Designing an antibody against a bacterial DUF3253 domain-containing protein, one candidate at a time

Target, a DUF3253 domain-containing protein from bacteria: MKPSRRQIERTLLALAAERGSDKTFCPSEAARRLAPHAWRECMPQIRGAAIRLVAAGKLRCAQRGREVDPTDARGPLRFSIPLP

Starting antibody Fv, heavy chain H: and light chain L:, each numbered sequentially from its first residue: VH: EVQLQESGPSLVKPSQTLSLTCSVTGDSVDMNILSWIRKFPGNKLEYMGYIHINGNTYYHPSLKSRISITRDTSKNQYYLQLNSVTTEDTATYYCASLLGYVWGAGTTVTVSS VL: DIVLTQSPATLSVTPGDSVSLSCRASQSISNRLHWYQQKSHESPRLLIKYASTLQSGIPSRFSGSGSGTDFTLSINSVETEDFGMYFCQQAKKLPLTFGGGTKLEIK

Predicted complex (target, then binder):
Amino acid sequence: MKPSRRQIERTLLALAAERGSDKTFCPSEAARRLAPHAWRECMPQIRGAAIRLVAAGKLRCAQRGREVDPTDARGPLRFSIPLP
Amino acid sequence: EVQLQESGPSLVKPSQTLSLTCSVTGDSVDMNILSWIRKFPGNKLEYMGYIHINGNTYYHPSLKSRISITRDTSKNQYYLQLNSVTTEDTATYYCASLLGYVWGAGTTVTVSS
Amino acid sequence: DIVLTQSPATLSVTPGDSVSLSCRASQSISNRLHWYQQKSHESPRLLIKYASTLQSGIPSRFSGSGSGTDFTLSINSVETEDFGMYFCQQAKKLPLTFGGGTKLEIK
């Protein structure tokens, strides 16, 4: 049961909207919603979609509380809506 | 890649309602956070508001009593409605992605009797 | 509302000069500051996002710096296509606001 790119993107954006601009979420939260029993297997697709959404201006990416370009960053990433 | 194009009247009389359409291509309107921005004579820019993916809206407080932003997913369009216009609403109106990553071409609206 | 003050209002330069444009915020906006270019008869174009991140497709002669309240857009070796209006915009607090712009014109 493999989630579509659209389902992944919609889930990431829904999480961002639920948390608001002052809170972040980890991509594993989206993975657990979409594929609770196989979420680790979905992580590369989820991260790829999140990076594309940052490039499109639909998400903001941070690492250790600092905004980063997710294509240049290594280690855990946090995402949020790019609005106040 | 998302593309945006405004359409609507170029002339509106005072006290009337300004209605503009933004046609969206390259992606679904409900997969984007989409805004209206206007540029007044004299180069002042104003962020008027946006419509979120879930359909919720934000409006600039100075416009909140007169503005409506809506969308139609079957036509892949979103709309600006500005009620009770005055000559101070004369501007070039842009549809744009949330933070202006993509802008439409803009449409100039003159409010004049 | 967060007020963004851009200076100078007009900057007259010769192609090849290097220039800096200032944007100052009335309160801290961290790095939530974006720069746009608008040439005559064109729509605005995003140049720099989050104070210093160059948007894809923008020439490397453009750069941005600053955090908090003081921000700078720099153009190294201005080219003839760079003339036009430059706007800063903050995305820290609603309502989202723009600066008044700097006109970059040929001397």
């Amino acid at each position: 049961m493999k989630p579509s790119r659209r389902q992944i993107e919609r889930t990431l954006l829904a999480l961002a909207a639920e948390r608001g601009s002052d809170k972040t979420f980890c991509p594993s939260e989206a993975a657990r919603r979409l594929a609770p029993h196989a979420w680790r297997e979905c992580m590369p697709q989820i991260r790829g979609a999140a990076i594309r959404l940052v490039a499109a201006g639909k998400l903001r990416c941070a690492q250790r509380g600092r905004e980063v370009d997710p294509t240049d960053a290594r280690g855990p990433l946090r995402f949020s809506i790019p609005l106040p | 890649e998302v593309q945006l194009q405004e359409s609507g009247p170029s002339l509106v009389k005072p006290s009337q309602t300004l209605s503009l359409t933004c046609s969206v291509t390259g992606d679904s309107v409900d997969m984007n956070i989409l805004s209206w921005i206007r540029k007044f004579p004299g180069n002042k820019l104003e962020y008027m508001g946006y419509i979120h993916i879930n359909g919720n809206t934000y409006y600039h407080p100075s416009l909140k009593s007169r503005i409506s932003i809506t969308r139609d997913t079957s036509k892949n369009q979103y709309y600006l409605q500005l009620n009770s216009v005055t000559t101070e609403d004369t501007a070039t109106y842009y549809c744009a992605s949330l933070l202006g990553y993509v802008w439409g071409a803009g449409t100039t609206v003159t409010v004049s009797s | 509302d967060i007020v963004l003050t851009q200076s100078p209002a007009t900057l007259s330069v010769t192609p090849g000069d290097s220039v800096s444009l200032s944007c100052r915020a009335s309160q801290s906006i961290s790095n939530r500051l974006h720069w746009y270019q608008q040439k005559s008869h064109e729509s605005p174009r995003l140049l720099i996002k989050y104070a210093s991140t160059l948007q894809s497709g923008i020439p490397s002669r453009f750069s941005g710096s600053g955090s908090g309240t003081d921000f700078t857009l720099s153009i190294n070796s201005v080219e003839t296509e760079d003339f036009g209006m430059y706007f800063c915009q903050q995305a820290k607090k609603l309502p989202l606001t723009f600066g008044g712009g700097t006109k970059l014109e040929i001397k």

Every structure and every binding outcome below is computed from modelled complexes of antibody and target; none is measured.

1. The first candidate carries one edit in CDR-H1, H:p.Ser28Asp. It scores above the starting design and becomes the running best. H:Ser28 has only a marginal contact with target Arg6, whereas H:Asp28 forms salt bridges with target Arg6 and Arg10. An acid facing two bases is a likely reason for the gain, though the whole pose also moves: H:Leu98 leaves target Pro82 and Leu83, and the side chain of L:Gln89 gains a hydrogen bond to the backbone of target Pro84.

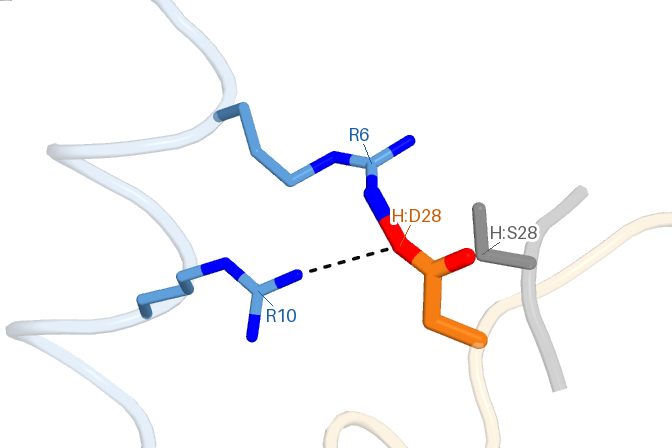
H:p.Ser28Asp beside target Arg6 and Arg10, with the old side chain in gray, the new one in orange and the target's residues in blue. Here and below, any dashes link polar atoms that lie close in one sampled model; some don't hold up in repeat predictions, and the text doesn't count them.

2. Three edits come together here: H:p.Leu98Ile in CDR-H3, L:p.Arg32Gln in CDR-L1 and L:p.Leu94Phe in CDR-L3. The candidate ranks lower than the running best, which stays unchanged. H:Leu98 touches target Pro84, while H:Ile98 touches Gly57 instead. L:Gln32 removes a positive charge that sits near target Arg60, yet makes little contact of its own. L:Phe94 loses the hold L:Leu94 has on target Leu83. That lost nonpolar contact may contribute, but the three edits cannot be separated.

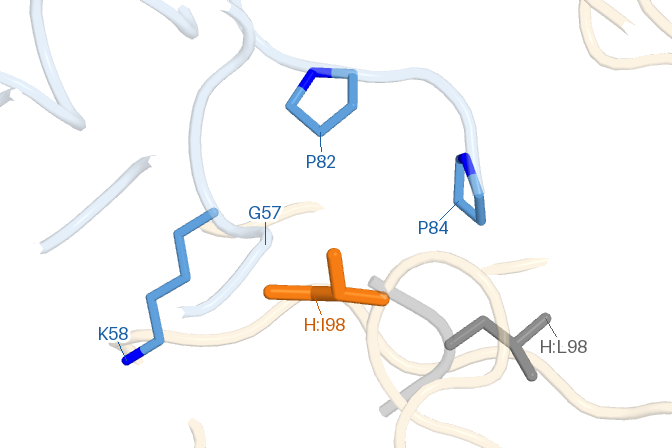
H:p.Leu98Ile with target Gly57, Lys58, Pro82 and Pro84.

3. This candidate combines H:p.Met31Phe in CDR-H1, H:p.Leu99Thr in CDR-H3 and L:p.Ala91Ile in CDR-L3. By the model it is far less likely to bind than the running best, and it is set aside. H:Phe31 still lies along the target helix at Glu9 and Arg10 but gives up Leu13. H:Leu99 rests on target Pro82 and Pro84; the smaller, more polar H:Thr99 has only slight contact, with Gly57 and Lys58. L:Ile91 gains contact with Leu83 and Pro84. The weaker nonpolar contact from the heavy chain may outweigh that gain, though no single edit can be blamed.

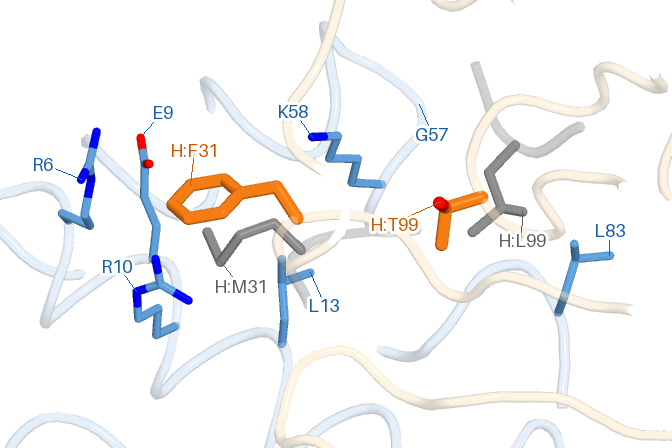
H:p.Met31Phe and H:p.Leu99Thr with target Arg6, Glu9, Arg10, Leu13, Gly57, Lys58 and Leu83.

4. The edits are H:p.Asn54Tyr in CDR-H2, L:p.Tyr50Ser in CDR-L2 and L:p.Leu94Trp in CDR-L3. Predicted affinity is far lower, so the running best stands. Before the edits, H:Asn54 touches target Ala17, L:Tyr50 contacts and hydrogen-bonds target Arg60, and L:Leu94 touches target Leu83. Afterward, the model cannot place any of the three new side chains reliably. The new contacts therefore cannot explain the drop, nor show which edit matters most.

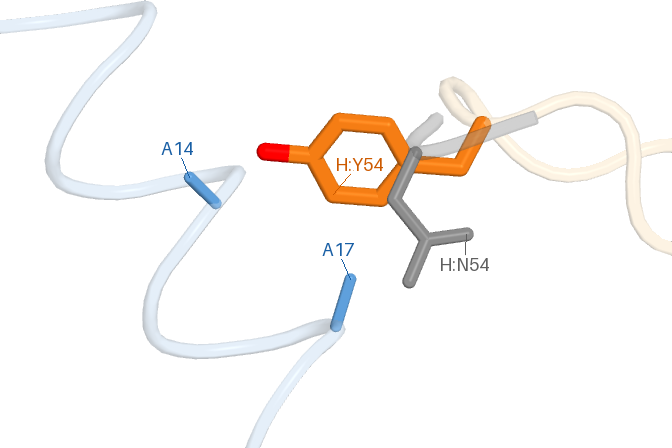
H:p.Asn54Tyr near target Ala14 and Ala17.

5. A single edit, H:p.Asp28Gly, falls at the CDR-H1 position changed in candidate 1. The result is expected to be a far weaker binder than the running best, which keeps H:Asp28. Glycine has no side chain to replace the salt bridges with target Arg6 and Arg10, and this loss is the likeliest reason. H:Asp27 and H:Asp30 now pair with Arg6, but H:Asp27 lets go of target Lys58, and the backbone of H:Met31 loses its hydrogen bond to that lysine.

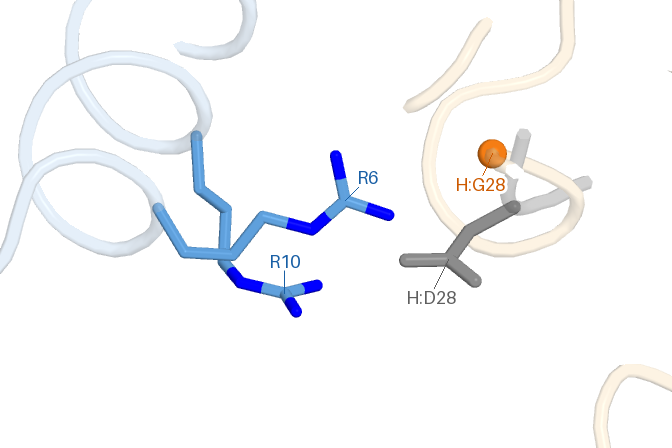
H:p.Asp28Gly beside target Arg6 and Arg10.

6. Two light-chain edits are joined: L:p.Asn31Asp in CDR-L1 and L:p.Ala91Leu in CDR-L3. The candidate scores below the running best and is not carried forward. L:Asn31 only grazes target Arg60, while L:Asp31 forms a salt bridge with it and a side-chain hydrogen bond to the backbone of Glu67. L:Leu91 adds little. The pose also shifts, costing H:Asp28 its salt bridge with Arg10 and L:Gln89 its hydrogen bond to Pro84. Those losses may offset the new pairing.

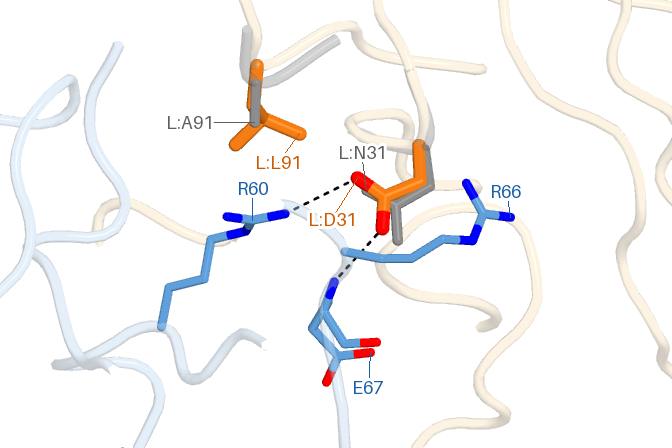
L:p.Asn31Asp and L:p.Ala91Leu with target Arg60, Arg66 and Glu67, the old binder laid onto the new pose.

7. L:p.Asn31Asp appears again, now with L:p.Thr53Ile in CDR-L2. The candidate scores level with the running best, which is kept. This time L:Asp31 comes only marginally near target Arg60, and no salt bridge forms. L:Thr53 makes no lasting contact with the target, and L:Ile53 reaches Glu67 only lightly. With so little changed at the interface, a flat result is unsurprising.

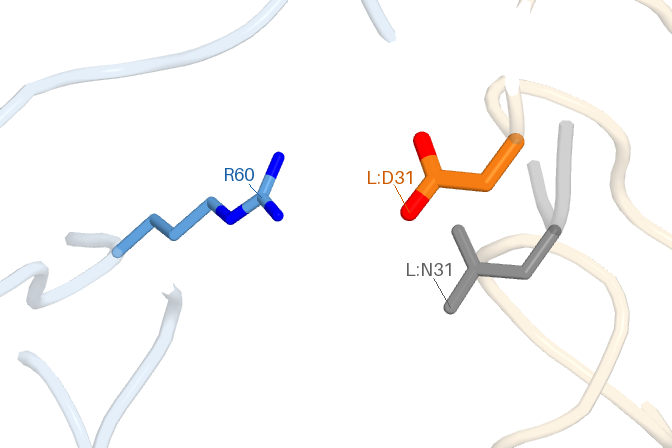
L:p.Asn31Asp near target Arg60.

8. Here H:p.Leu98Asn in CDR-H3 joins L:p.Asn31Asp and L:p.Ala91Leu. The candidate ranks higher than the running best and replaces it, so all three edits are carried forward beside H:Asp28. H:Leu98 touches target Pro84; the side chain of H:Asn98 instead hydrogen-bonds the backbone of Ala56 and contacts Gly57 and Lys58. L:Asp31 again pairs with Arg60, and H:Ile33, H:Tyr50 and H:Leu99 all gain contact with Leu83. Candidate 6 has the same light-chain edits without H:Asn98 and ranks lower, so the asparagine makes the difference in this setting, probably through its polar side chain.

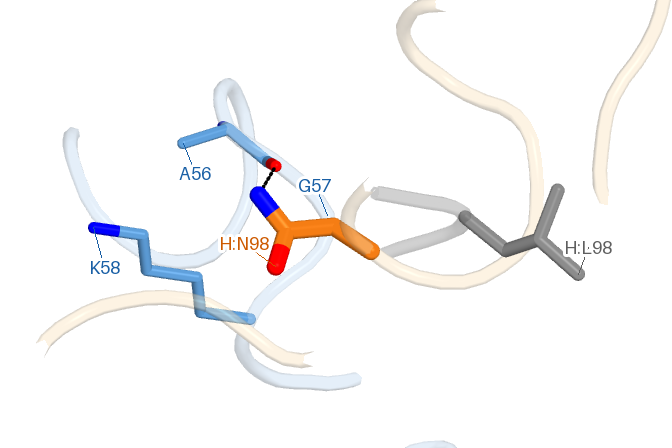
H:p.Leu98Asn with target Ala56, Gly57 and Lys58, the old binder laid onto the new pose.

9. L:p.Thr53Ile now stands alone in CDR-L2. Predicted affinity is about the same, and the running best keeps L:Thr53. The threonine hydrogen-bonds target Glu67; the isoleucine trades that for nonpolar contact with Glu67, Val68 and Asp69. Meanwhile L:Asp31 loses its salt bridge with Arg60 and sits near the like-charged Glu67. Gains and losses seem to balance.

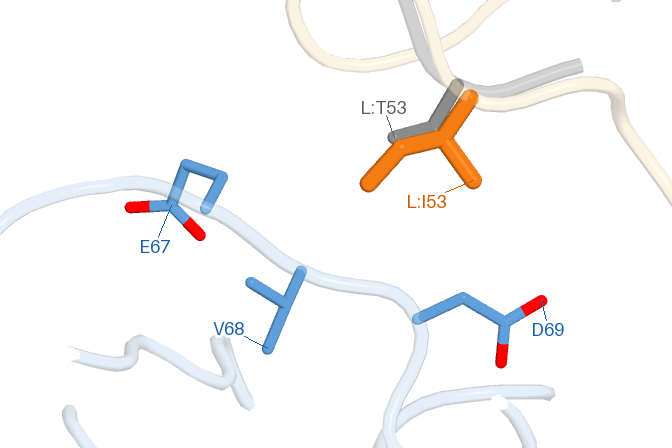
L:p.Thr53Ile with target Glu67, Val68 and Asp69.

10. L:p.Thr53Ile is paired with L:p.Gln55Met, also in CDR-L2. By the model, this candidate is as likely to bind as the running best, which remains in place. L:Ile53 touches target Glu67 and Val68, again at the cost of the salt bridge between L:Asp31 and Arg60. Neither L:Gln55 nor L:Met55 holds a lasting contact with the target, which fits the lack of any visible effect.

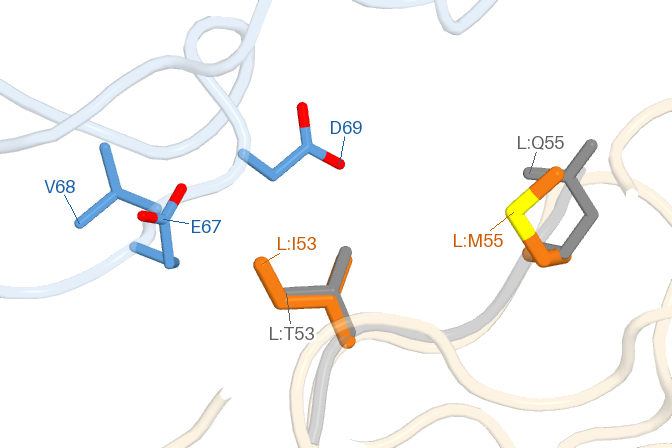
L:p.Thr53Ile and L:p.Gln55Met with target Glu67, Val68 and Asp69.

11. The edits are H:p.Ile33Leu in CDR-H1, H:p.Tyr101Ile in CDR-H3 and L:p.Asp31Phe in CDR-L1. The candidate is expected to be a weaker binder, and the running best is unchanged. H:Leu33 still touches target Leu83. H:Tyr101 lies against Ala55, Ala56 and Gly57, where H:Ile101 has only light contact. L:Phe31 cannot replace the charged pairing of L:Asp31 with Arg60. Losing the ring and the acid may both hurt, but their shares are unknown.

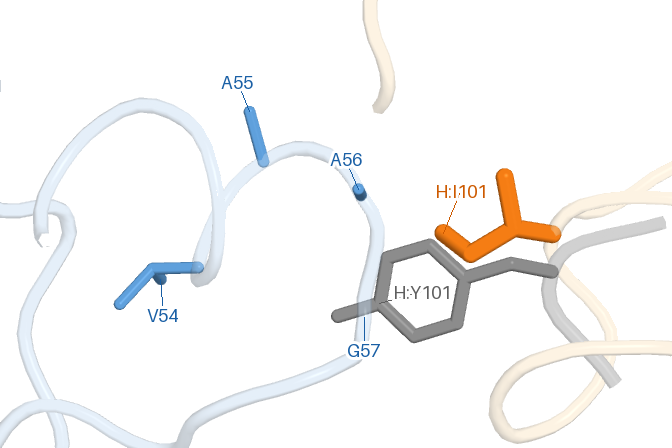
H:p.Tyr101Ile with target Val54, Ala55, Ala56 and Gly57.

12. L:p.Arg32Lys in CDR-L1 is combined with L:p.Thr53Ile. No clear change in rank follows, and the running best stays. L:Arg32 touches target Arg60 despite their matching charges. L:Lys32 keeps a positive charge near Arg60 and forms a salt bridge with Glu67. L:Ile53 makes the same nonpolar contacts as in candidate 9, which also comes out level. Keeping the positive charge may be why the exchange is tolerated.

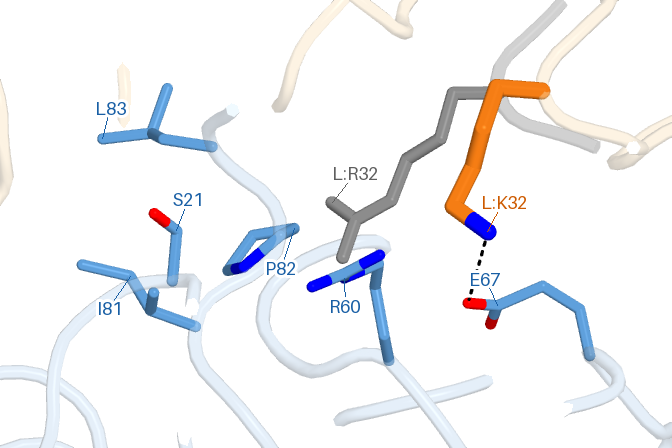
L:p.Arg32Lys with target Ser21, Arg60, Glu67, Ile81, Pro82 and Leu83.

13. H:p.His52Asp in CDR-H2 is combined with L:p.Thr53Ile. The candidate scores above the running best and takes its place, carrying both edits forward. H:His52 touches target Ile81 and Leu83, while H:Asp52 just reaches Leu83. L:Ile53 contacts Glu67, Val68 and Asp69 as before. Since L:p.Thr53Ile alone leaves the prediction flat in candidate 9, the gain depends on H:Asp52. The contacts do not explain it, because the aspartate touches less than the histidine.

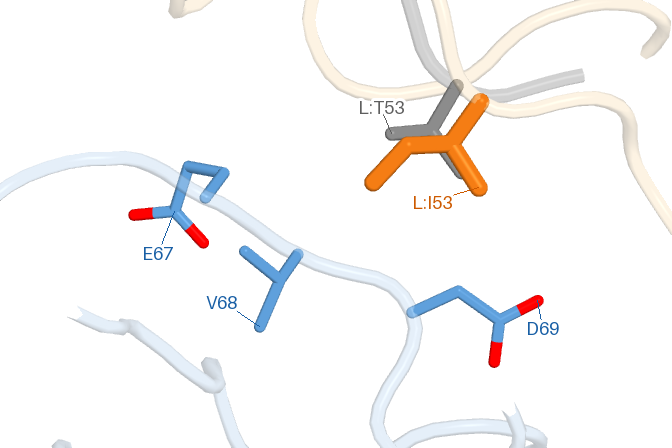
L:p.Thr53Ile with target Glu67, Val68 and Asp69.

14. One edit, L:p.Leu94Ala, shortens a side chain in CDR-L3. The candidate ranks level with the running best, which keeps L:Leu94. The leucine rests on target Pro84, and the alanine has only a faint contact there. This small nonpolar contact therefore seems to contribute little to the prediction.

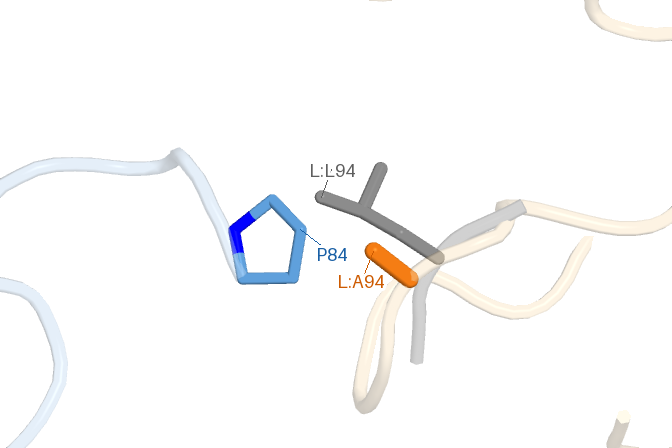
L:p.Leu94Ala beside target Pro84.

15. Two tryptophans enter CDR1 loops: H:p.Met31Trp and L:p.Arg32Trp. Predicted affinity is lower, and neither is kept. H:Trp31 touches the same target residues as H:Met31, namely Arg6, Glu9, Arg10 and Leu13, and its backbone keeps the hydrogen bond to Lys58. L:Trp32 still touches Arg60 but loses the side-chain hydrogen bond L:Arg32 makes to the backbone of Pro82. That lost polar contact is one possible reason, though the edits are not separated.

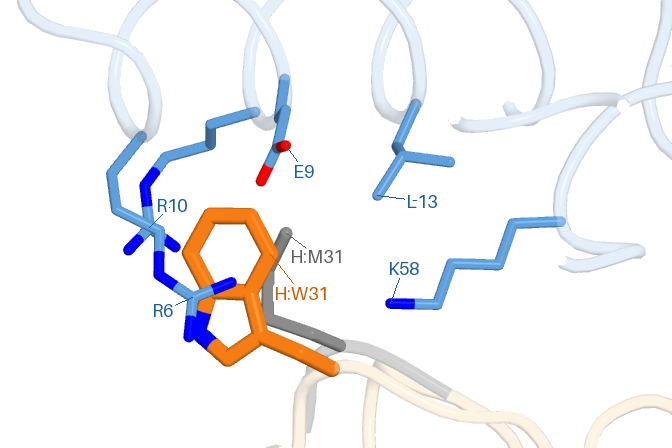
H:p.Met31Trp with target Arg6, Glu9, Arg10, Leu13 and Lys58.

16. A single edit, H:p.Ile33Pro, falls in CDR-H1. By the model the candidate is far less likely to bind, and the running best retains H:Ile33. The isoleucine sits against target Pro82 and Leu83, and the proline keeps neither contact. Loss of this nonpolar contact probably accounts for at least part of the large drop.

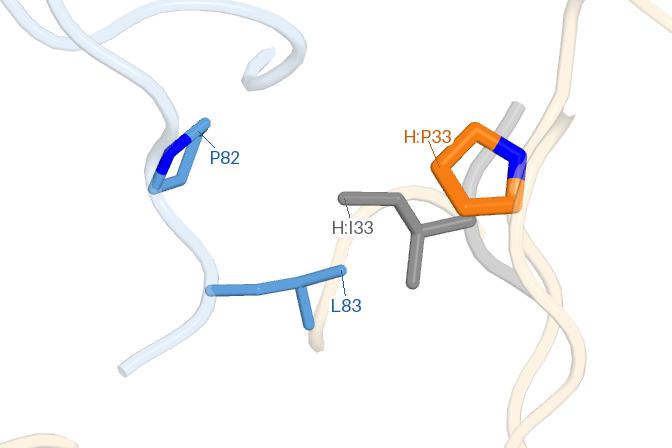
H:p.Ile33Pro with target Pro82 and Leu83.

17. L:p.Arg32Asn in CDR-L1 comes with L:p.Ile53Asp in CDR-L2. The candidate ranks lower, so the running best holds. L:Asn32 hydrogen-bonds target Arg60 but gives up the bond to the backbone of Pro82. L:Asp53 replaces nonpolar contact with Glu67, Val68 and Asp69 by a negative charge near Glu67. Repulsion between those acids is a plausible cost, but the two edits cannot be told apart.

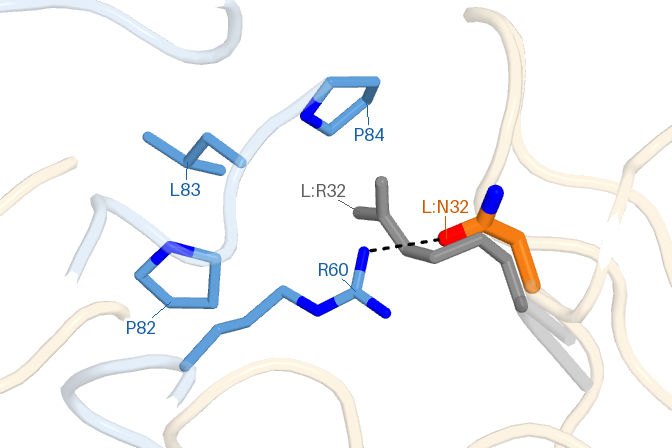
L:p.Arg32Asn with target Arg60, Pro82, Leu83 and Pro84.

18. Two CDR-H1 edits come together, H:p.Asp28Gly and H:p.Asn32Asp. The candidate is expected to be a weaker binder than the running best, which remains as it was. In this pose H:Asp28 only skims target Arg6, and H:Gly28 does not reach the target. H:Asp32 gains a salt bridge with Lys58, but H:Asp27 loses its own, and the backbone of H:Met31 loses its hydrogen bond there. One acid seems to displace another without net benefit.

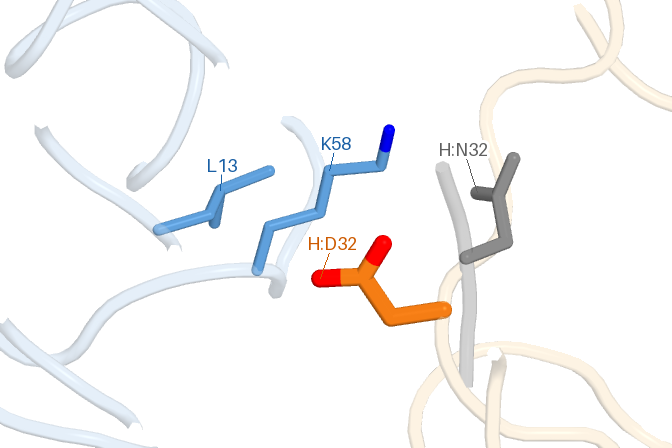
H:p.Asn32Asp with target Leu13 and Lys58.

The best design overall is candidate 13, predicted to be a far stronger binder than the start. It carries H:p.Ser28Asp, H:p.His52Asp, H:p.Leu98Asn, L:p.Asn31Asp, L:p.Thr53Ile and L:p.Ala91Leu.

Best design, heavy and light chains: VH: EVQLQESGPSLVKPSQTLSLTCSVTGDDVDMNILSWIRKFPGNKLEYMGYIDINGNTYYHPSLKSRISITRDTSKNQYYLQLNSVTTEDTATYYCASNLGYVWGAGTTVTVSS VL: DIVLTQSPATLSVTPGDSVSLSCRASQSISDRLHWYQQKSHESPRLLIKYASILQSGIPSRFSGSGSGTDFTLSINSVETEDFGMYFCQQLKKLPLTFGGGTKLEIK

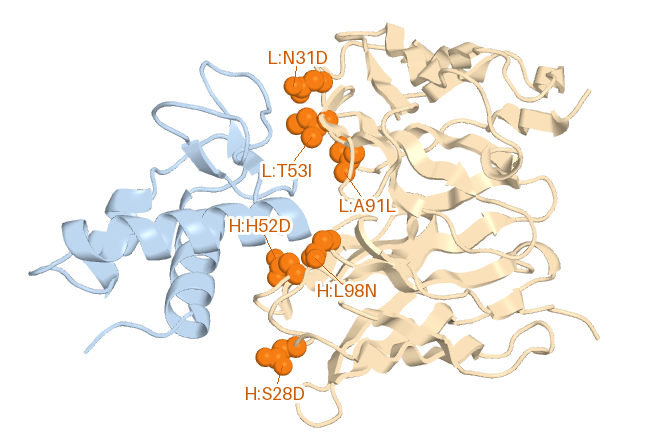
The whole final complex, target in pale blue and binder in pale orange, with the side chains that differ from the start as orange spheres.

What the predictions favor is a binder that matches a basic patch on one side and a nonpolar edge on the other. Near target Arg6, Arg10 and Lys58, CDR-H1 does well with acids at H:27 and H:28, although H:Asp28 touches little in the final pose. Adding another at H:32 shows no benefit. H:Met31 is best left alone, since both aromatic replacements come in losing groups.

Against target Pro82 and Leu83, H:33 needs a nonpolar side chain and should not be proline; H:Leu99 appears to play a similar part. At H:98 a polar asparagine suits the backbone of Ala56, while H:Tyr101 offers a broad ring to Ala55, Ala56 and Gly57. Aspartate at H:52 is favored for reasons the contacts leave open.

On the light chain, an acid at L:31 can serve Arg60 or the backbone of Glu67, but its benefit depends on its partners. L:32 seems to prefer a positive charge. L:53 accepts threonine or isoleucine, while an acid near Glu67 looks risky. L:Leu94 can be trimmed at little predicted cost, and larger aromatics there appear only in losing groups.